Interviewer: The target is an iron-only hydrogenase system regulator from Bacteroidota, possibly a single domain of it: MRVIGILIENRDKDAIMSVQKTLTAYGCVIRTRLGVNEEFLGRPAGLVLLELTGDEIQMDLLEKDLLKLPGIILGKMVL

The starting binder is an antibody Fv, its heavy chain (HC) and light chain (LC) each numbered sequentially: VH: EVQLQQSGAELVRPGALVKLSCKASGFTITDLYIHWVKQRPEQGLEWIGWILPDYGYTIYDPRFRGKASITADTSSNTAYLQLSSLTSEDAAVYYCATRIIPGDEPYSYWGQGTTLTVSA VL: DIQMTQSPSSLFASLGGKVTITCKASQDVKKFLAWFQHKPGKGPRLLIHYSFRLQPGIPSRFSGSGSGRDYSFSISNLEPEDIATYYCLQDLNLDTFGGGTKLEIK

Folding the sequences together gives this model.
Amino acid sequence: MRVIGILIENRDKDAIMSVQKTLTAYGCVIRTRLGVNEEFLGRPAGLVLLELTGDEIQMDLLEKDLLKLPGIILGKMVL
Amino acid sequence: EVQLQQSGAELVRPGALVKLSCKASGFTITDLYIHWVKQRPEQGLEWIGWILPDYGYTIYDPRFRGKASITADTSSNTAYLQLSSLTSEDAAVYYCATRIIPGDEPYSYWGQGTTLTVSA
Amino acid sequence: DIQMTQSPSSLFASLGGKVTITCKASQDVKKFLAWFQHKPGKGPRLLIHYSFRLQPGIPSRFSGSGSGRDYSFSISNLEPEDIATYYCLQDLNLDTFGGGTKLEIK
């Protein structure tokens, strides 16, 4: 099971929209999505947590496409 | 199926600026990553950079920063590569290439290439 | 940045034979490794992506394998139409082509 954290710095609206488009495109591997728009570590931020399931190649592609987006920080946990 | 139509051959002088185009059909450009690739004989293929046209995000290989500028016009479904301060080292064939979003096939569609000649 | 070392730079082979080309990345590219055929006067053609996935319409005599930093590409039952330059590409980060392998058939 793969869990992804996406931190969107300064709640940048263009970055938020780019993340949303990417998540919609890979919806088939997203089982759970949780969003929080608050301060994180003393900075304005959007936080999205994803529980991924299904095809591992599509999960890898989602991560690759997210990493191309400016203004985000990715964390991953494999359980 | 995506089709990419590139602008015609260019002959330019050193120090000039040129803007090459890549028009997409079959898909809206906002569903594509658009890459630009340089090909010189003996140098092989060199990745210049890419654009995500929907939001204008670009990333360049460090070797092309200050040389290349990639833009897109979503209303005309066209991406552009601008090259500045041209030298003989910029003479090459330039390709645009793309991947449909989402998808795992990088560079599955290529333009026909644009030959750039830089004359003294 | 990720460097790609492609070997060999040129090959001579016989019709009906088999050749193998390798690419080594300076770091793990997580199978985001593709193989292209490039013939003079044409744009490159994608043959294989994600290390091993053959593109639709590409003959099964083309194959790819590998993971991590080490990847291989093979052509079996060589035909005259296979005369070309072949490139690997990593597309994990800042996309990088290998130096290319020029294949000639006797």

How does it sit?

Designer: It has no reliable placement on the target. Every structure and binding outcome here comes from a prediction model, not a measurement.

Interviewer: The first step is HC P102G, at a CDR-H3 proline with no dependable contacts. What does that do to binding?

Designer: It is predicted to strengthen binding greatly, and becomes the running best. The antibody now docks, with the glycine grazing target A25, Y26 and Q58. Removing proline's rigid ring probably lets the loop fit.

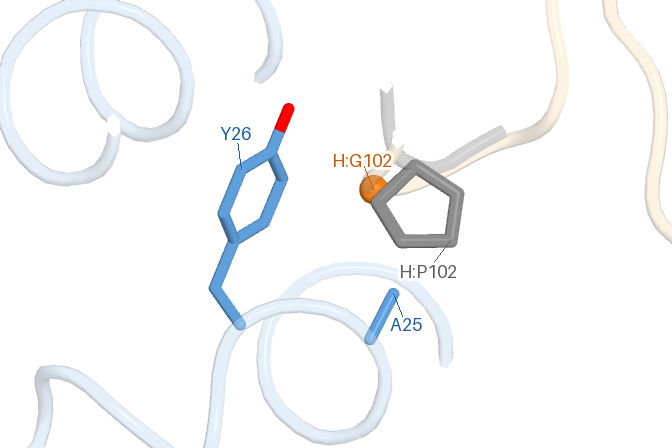
HC P102G near target A25 and Y26, with the old side chain gray, the new one orange and target residues blue. Dashes in these pictures mark polar contacts in a single prediction; the text goes by what most predictions agree on, which may be fewer bonds.

Interviewer: Next come HC R99Y, HC G103I and LC D91Y. In CDR-H3, R99 salt-bridges target D65, hydrogen-bonds to Y26 and lies near K64, while G103 brushes Y26 and L61. In CDR-L3, D91 holds target K64 by a salt bridge and backbone hydrogen bond. Would these hurt?

Designer: Yes, they're predicted to hurt, so none is kept. HC Y99 hydrogen-bonds to target K64, LC Y91 rests against it, and HC I103 skims L61. Both salt bridges vanish, as does HC Y33's hydrogen bond to target D65. That may explain the loss, though no single substitution can be blamed.

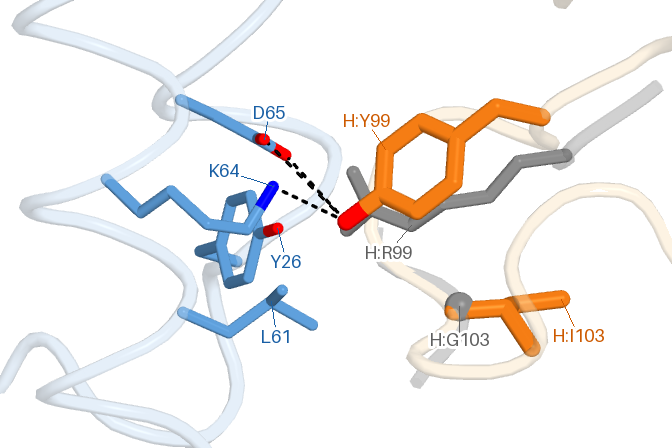
HC R99Y and G103I with target Y26, L61, K64 and D65.

Interviewer: Is the interaction likely to be reinforced by HC G102R, replacing the glycine beside target A25, Y26 and Q58?

Designer: No, likely severely undermined, and we keep glycine. No reliable pose remains, perhaps because a long, charged side chain cannot fit there.

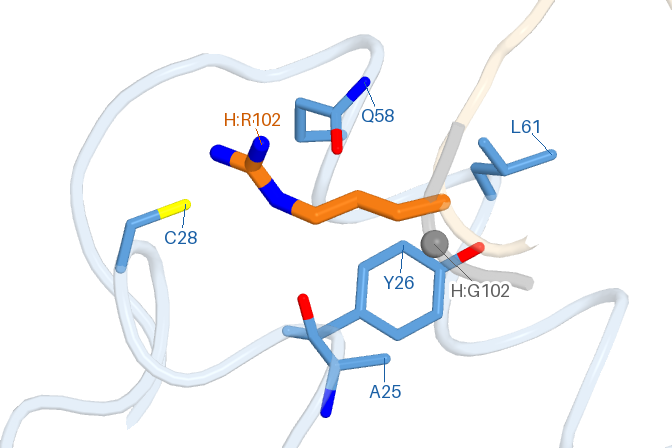
HC G102R with target A25, Y26, C28, Q58 and L61.

Interviewer: Now HC G102W, LC F32D and LC D91R. Besides that glycine and the aspartate paired with target K64, this replaces a CDR-L1 ring lying on target D60, L61 and K64. What happens to binding?

Designer: It weakens sharply in the prediction, and all are dropped. The pose is again uncertain. Bulk at HC 102 could contribute, as could placing like charges beside target D60 and K64.

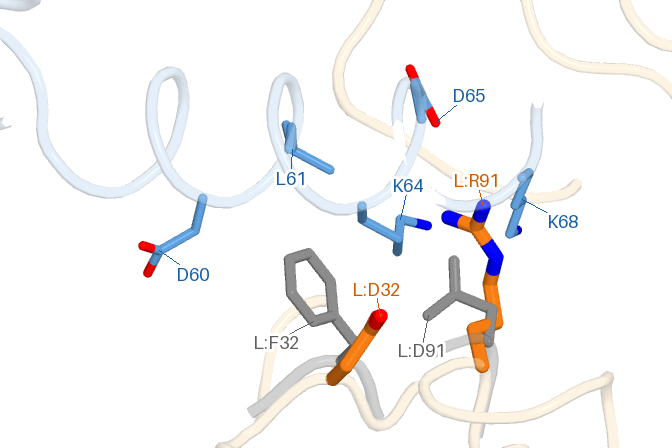
LC F32D and D91R laid onto the earlier pose, with target D60, L61, K64, D65 and K68.

Interviewer: LC L92, in CDR-L3, leans on target K64. Would L92I hurt?

Designer: No, likely no real effect, so leucine stays. Isoleucine only brushes target K64 and K68, and HC Y55 loses contact with target D14. Neither snug fit seems essential.

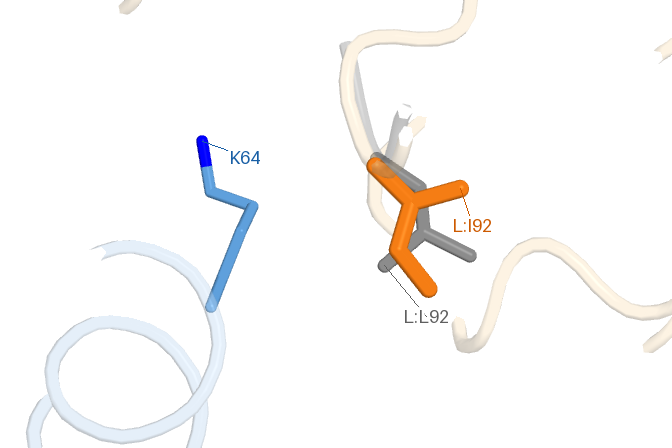
LC L92I beside target K64.

Interviewer: HC Y55, in CDR-H2, covers target D14, M17 and S18. Is Y55W likely to reinforce the interaction?

Designer: No, it's likely left as is, and the running best stands. Tryptophan packs only against S18, but another aromatic ring apparently serves comparably on this helix.

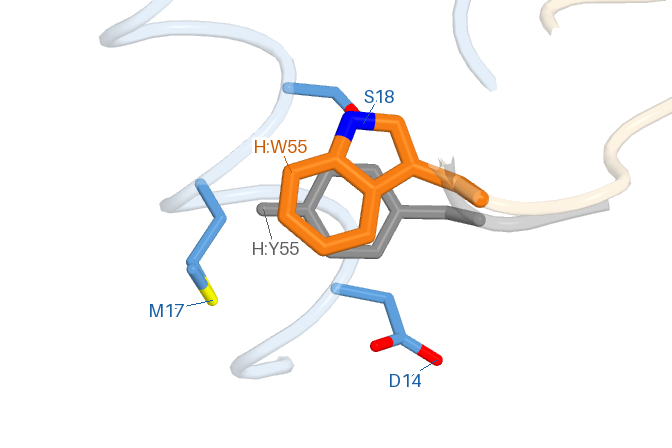
HC Y55W with target D14, M17 and S18.

Interviewer: HC I101, in CDR-H3, grazes target K21 and A25. What does I101L do?

Designer: Nothing notable; predicted binding holds steady, and isoleucine stays. Leucine settles against K21, but trading such similar hydrophobic residues seems to add little.

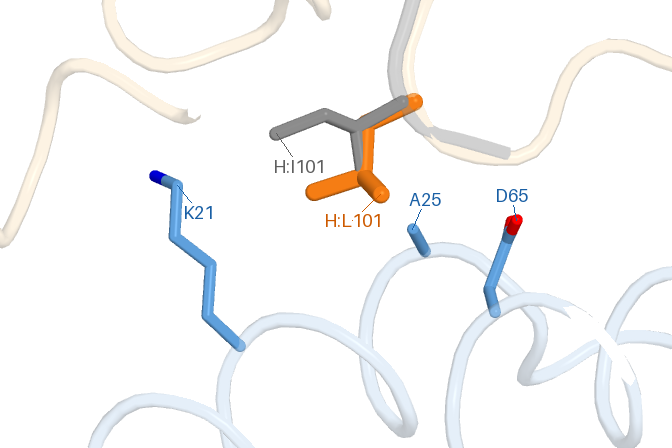
HC I101L with target K21, A25 and D65.

Interviewer: LC Y50, in CDR-L2, rests on target I57 and hydrogen-bonds to D60. Would Y50H hurt?

Designer: No, little change is expected, and it isn't adopted. Histidine keeps the I57 contact without the D60 bond, suggesting that bond is dispensable. Elsewhere, LC R53 leaves target I57 and HC Y57 gains target L69.

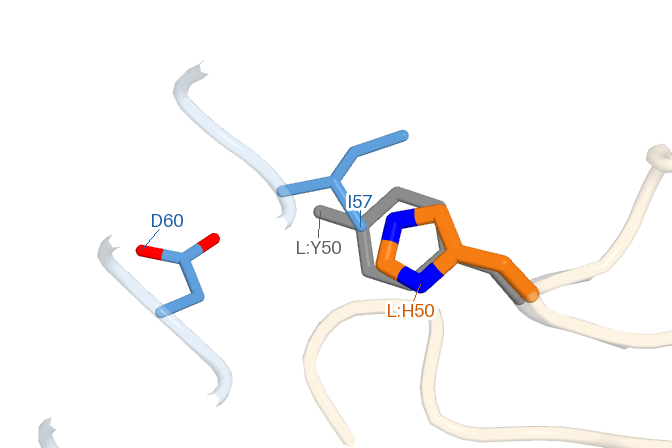
LC Y50H with target I57 and D60.

Interviewer: Is HC Y55F, at the tyrosine over target D14, M17 and S18, likely to reinforce the interaction?

Designer: Yes, likely reinforced, and this becomes the running best. Phenylalanine lies against target M17, S18 and K21, and HC Y57 gains target L69, although HC R99 nears the like-charged target K68. Without its hydroxyl, the ring may better suit methionine and lysine's hydrocarbon stem.

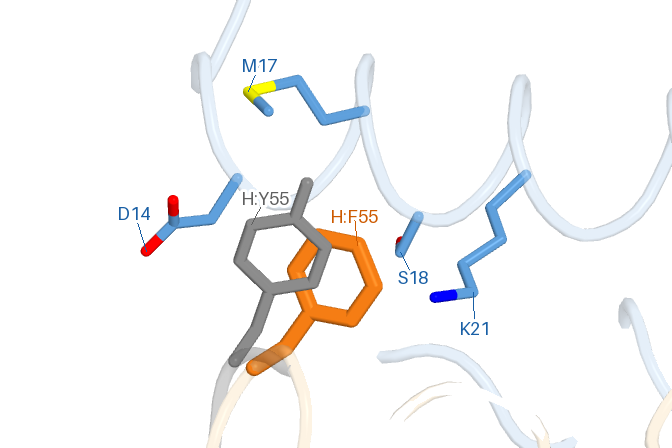
HC Y55F with target D14, M17, S18 and K21.

Interviewer: Next are HC W50Q, HC I59E and LC D91Y. In CDR-H2, W50 presses on target K68 and I59 brushes it, while LC D91 pairs with target K64. What do they do to binding?

Designer: Predicted binding holds steady, and none is kept. HC Q50 scarcely reaches target K68, but HC E59 salt-bridges it. LC Y91 trades the salt bridge with target K64 for packing and retains the backbone bond. Gains may offset losses.

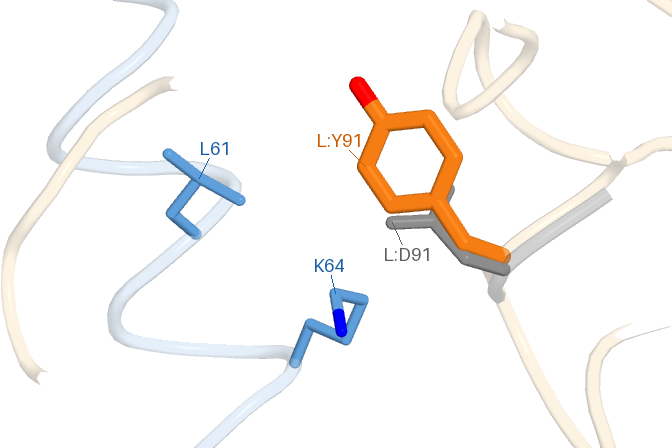
LC D91Y with target L61 and K64.

Interviewer: HC G102 now lightly contacts target A25, Y26, Q58 and D65. Would G102S hurt?

Designer: Yes, it's predicted to hurt, so glycine stays. Serine packs against A25 and Y26, hydrogen-bonds to A25's backbone, and bonds to Q58 through its own backbone. However, HC R99 loses its hydrogen bond to target Y26. Even a small side chain may distort the loop, despite adding contacts.

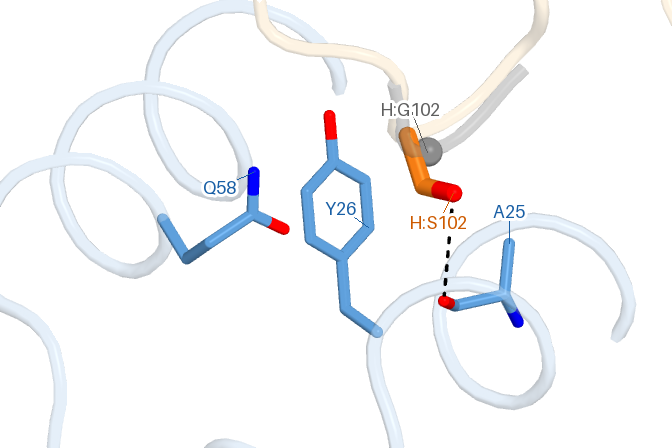
HC G102S with target A25, Y26 and Q58.

Interviewer: LC F32 spans target D60, L61 and K64. Is F32M likely to reinforce the interaction?

Designer: No, it's likely left as is, and phenylalanine remains. Methionine covers D60 and L61 but not K64, while HC G102 and D104 gain hydrogen bonds to target Q58. A hydrophobic side chain may suffice here.

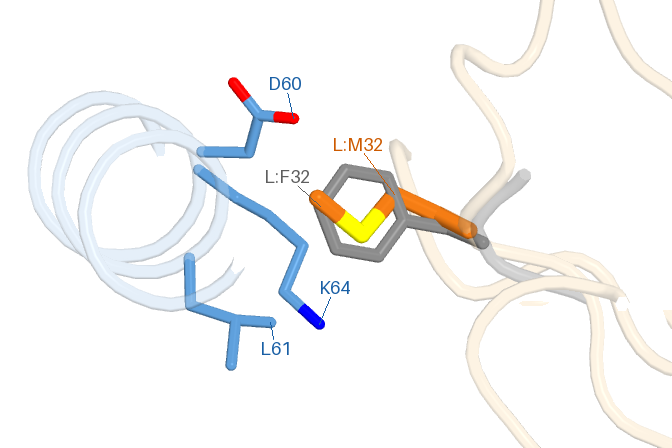
LC F32M with target D60, L61 and K64.

Interviewer: HC D104, in CDR-H3, just reaches target Q58 and L61. What does D104H do?

Designer: Nothing notable in the prediction, so it isn't carried forward. Histidine packs against both and hydrogen-bonds to Q58. The contacts don't explain why that brings no benefit.

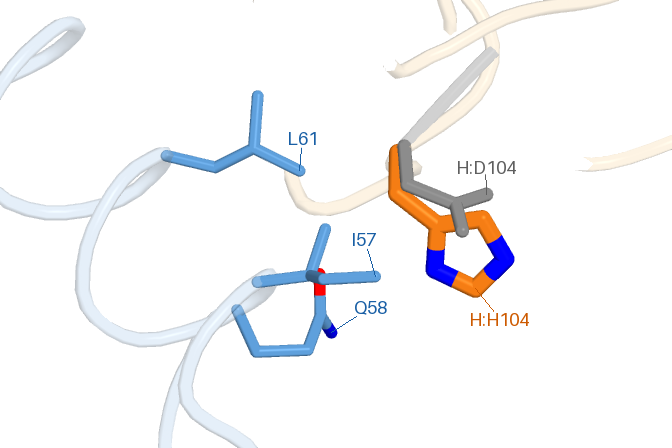
HC D104H with target I57, Q58 and L61.

Interviewer: HC Y57, in CDR-H2, hydrogen-bonds to the backbone of target D14 and A15 and lies against S18, L69 and P70. Would Y57A hurt?

Designer: Yes, weaker binding is expected, and tyrosine stays. Alanine merely grazes P70. New contacts elsewhere, including a salt bridge from LC D95 to target K68, apparently cannot replace the ring and hydroxyl.

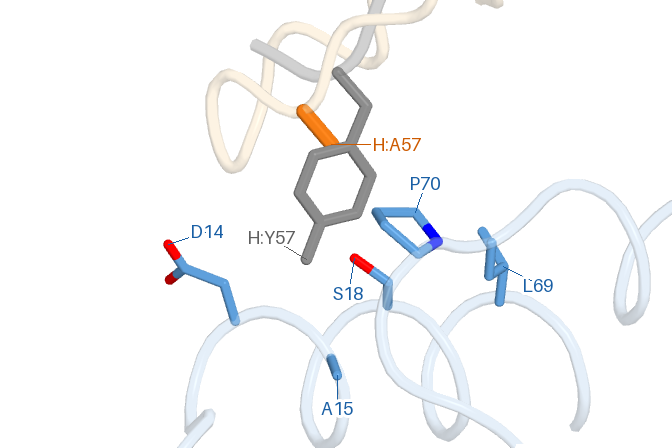
HC Y57A with target D14, A15, S18, L69 and P70.

Interviewer: Now HC L52M, HC D54E and LC Y50N. In CDR-H2, L52 skims target L69 and D54 salt-bridges K21, while LC Y50 contacts target I57 and D60. Are these likely to reinforce the interaction?

Designer: Yes, likely reinforced, and all join the running best. HC M52 brushes target S18, K21, T22 and L69, HC E54 keeps the salt bridge, and LC N50 keeps target I57 but loses the D60 bond. HC I59 settles on target K68, and LC F52 replaces LC R53 against target I57. The overall fit may improve, but no substitution can be credited alone.

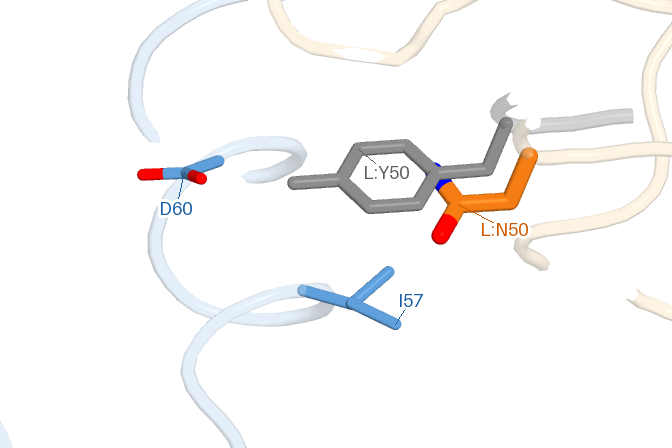
LC Y50N with target I57 and D60.

Interviewer: HC F55 lies on target M17, S18 and K21. What does F55L do to binding?

Designer: It is predicted to weaken binding greatly, so phenylalanine stays. Leucine keeps M17 and S18 but loses K21, which HC M52 now packs against, and LC F52 leaves target I57. Since tyrosine and tryptophan are both tolerated, a flat ring seems important, though these modest contact changes hardly explain so large a drop.

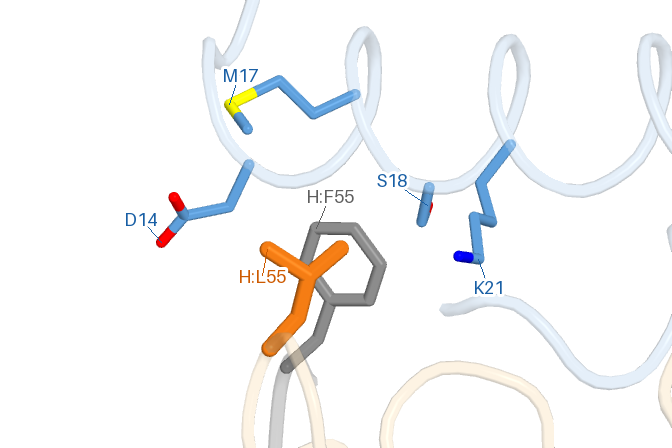
HC F55L with target D14, M17, S18 and K21.

Interviewer: Which design is best overall?

Designer: The one carrying HC L52M, D54E, Y55F and P102G with LC Y50N. It has a confident modelled interface and far better predicted binding than the start: VH: EVQLQQSGAELVRPGALVKLSCKASGFTITDLYIHWVKQRPEQGLEWIGWIMPEFGYTIYDPRFRGKASITADTSSNTAYLQLSSLTSEDAAVYYCATRIIGGDEPYSYWGQGTTLTVSA VL: DIQMTQSPSSLFASLGGKVTITCKASQDVKKFLAWFQHKPGKGPRLLIHNSFRLQPGIPSRFSGSGSGRDYSFSISNLEPEDIATYYCLQDLNLDTFGGGTKLEIK

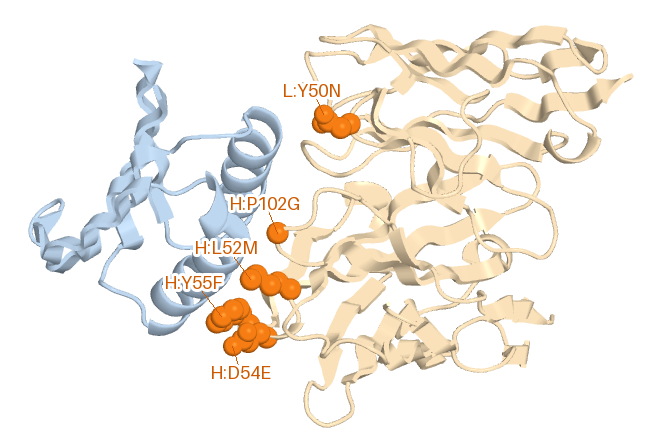
The final complex, with the target pale blue, the binder pale orange and side chains differing from the start as orange spheres.

Interviewer: What does this target want from a binder?

Designer: The predictions favor glycine at HC 102 and aromatic rings in CDR-H2: phenylalanine at HC 55 over target M17, S18 and K21, and tyrosine at HC 57, reaching target D14's backbone and packing against S18, L69 and P70.

The favored design also matches charges, with HC D31 and E54 at target K21, HC R99 at target D65, and LC D91 at target K64, though no step isolates those pairs. Around them, HC Y33 hydrogen-bonds to target D65, HC W50 and I59 cover target K68, and hydrophobic LC F32 covers target L61. Conservative swaps at HC 101 and LC 32 and 92 appear tolerated.

The predictions argue against adding a side chain at HC 102, removing the ring at HC 55 or 57, or assuming that extra contacts mean tighter binding.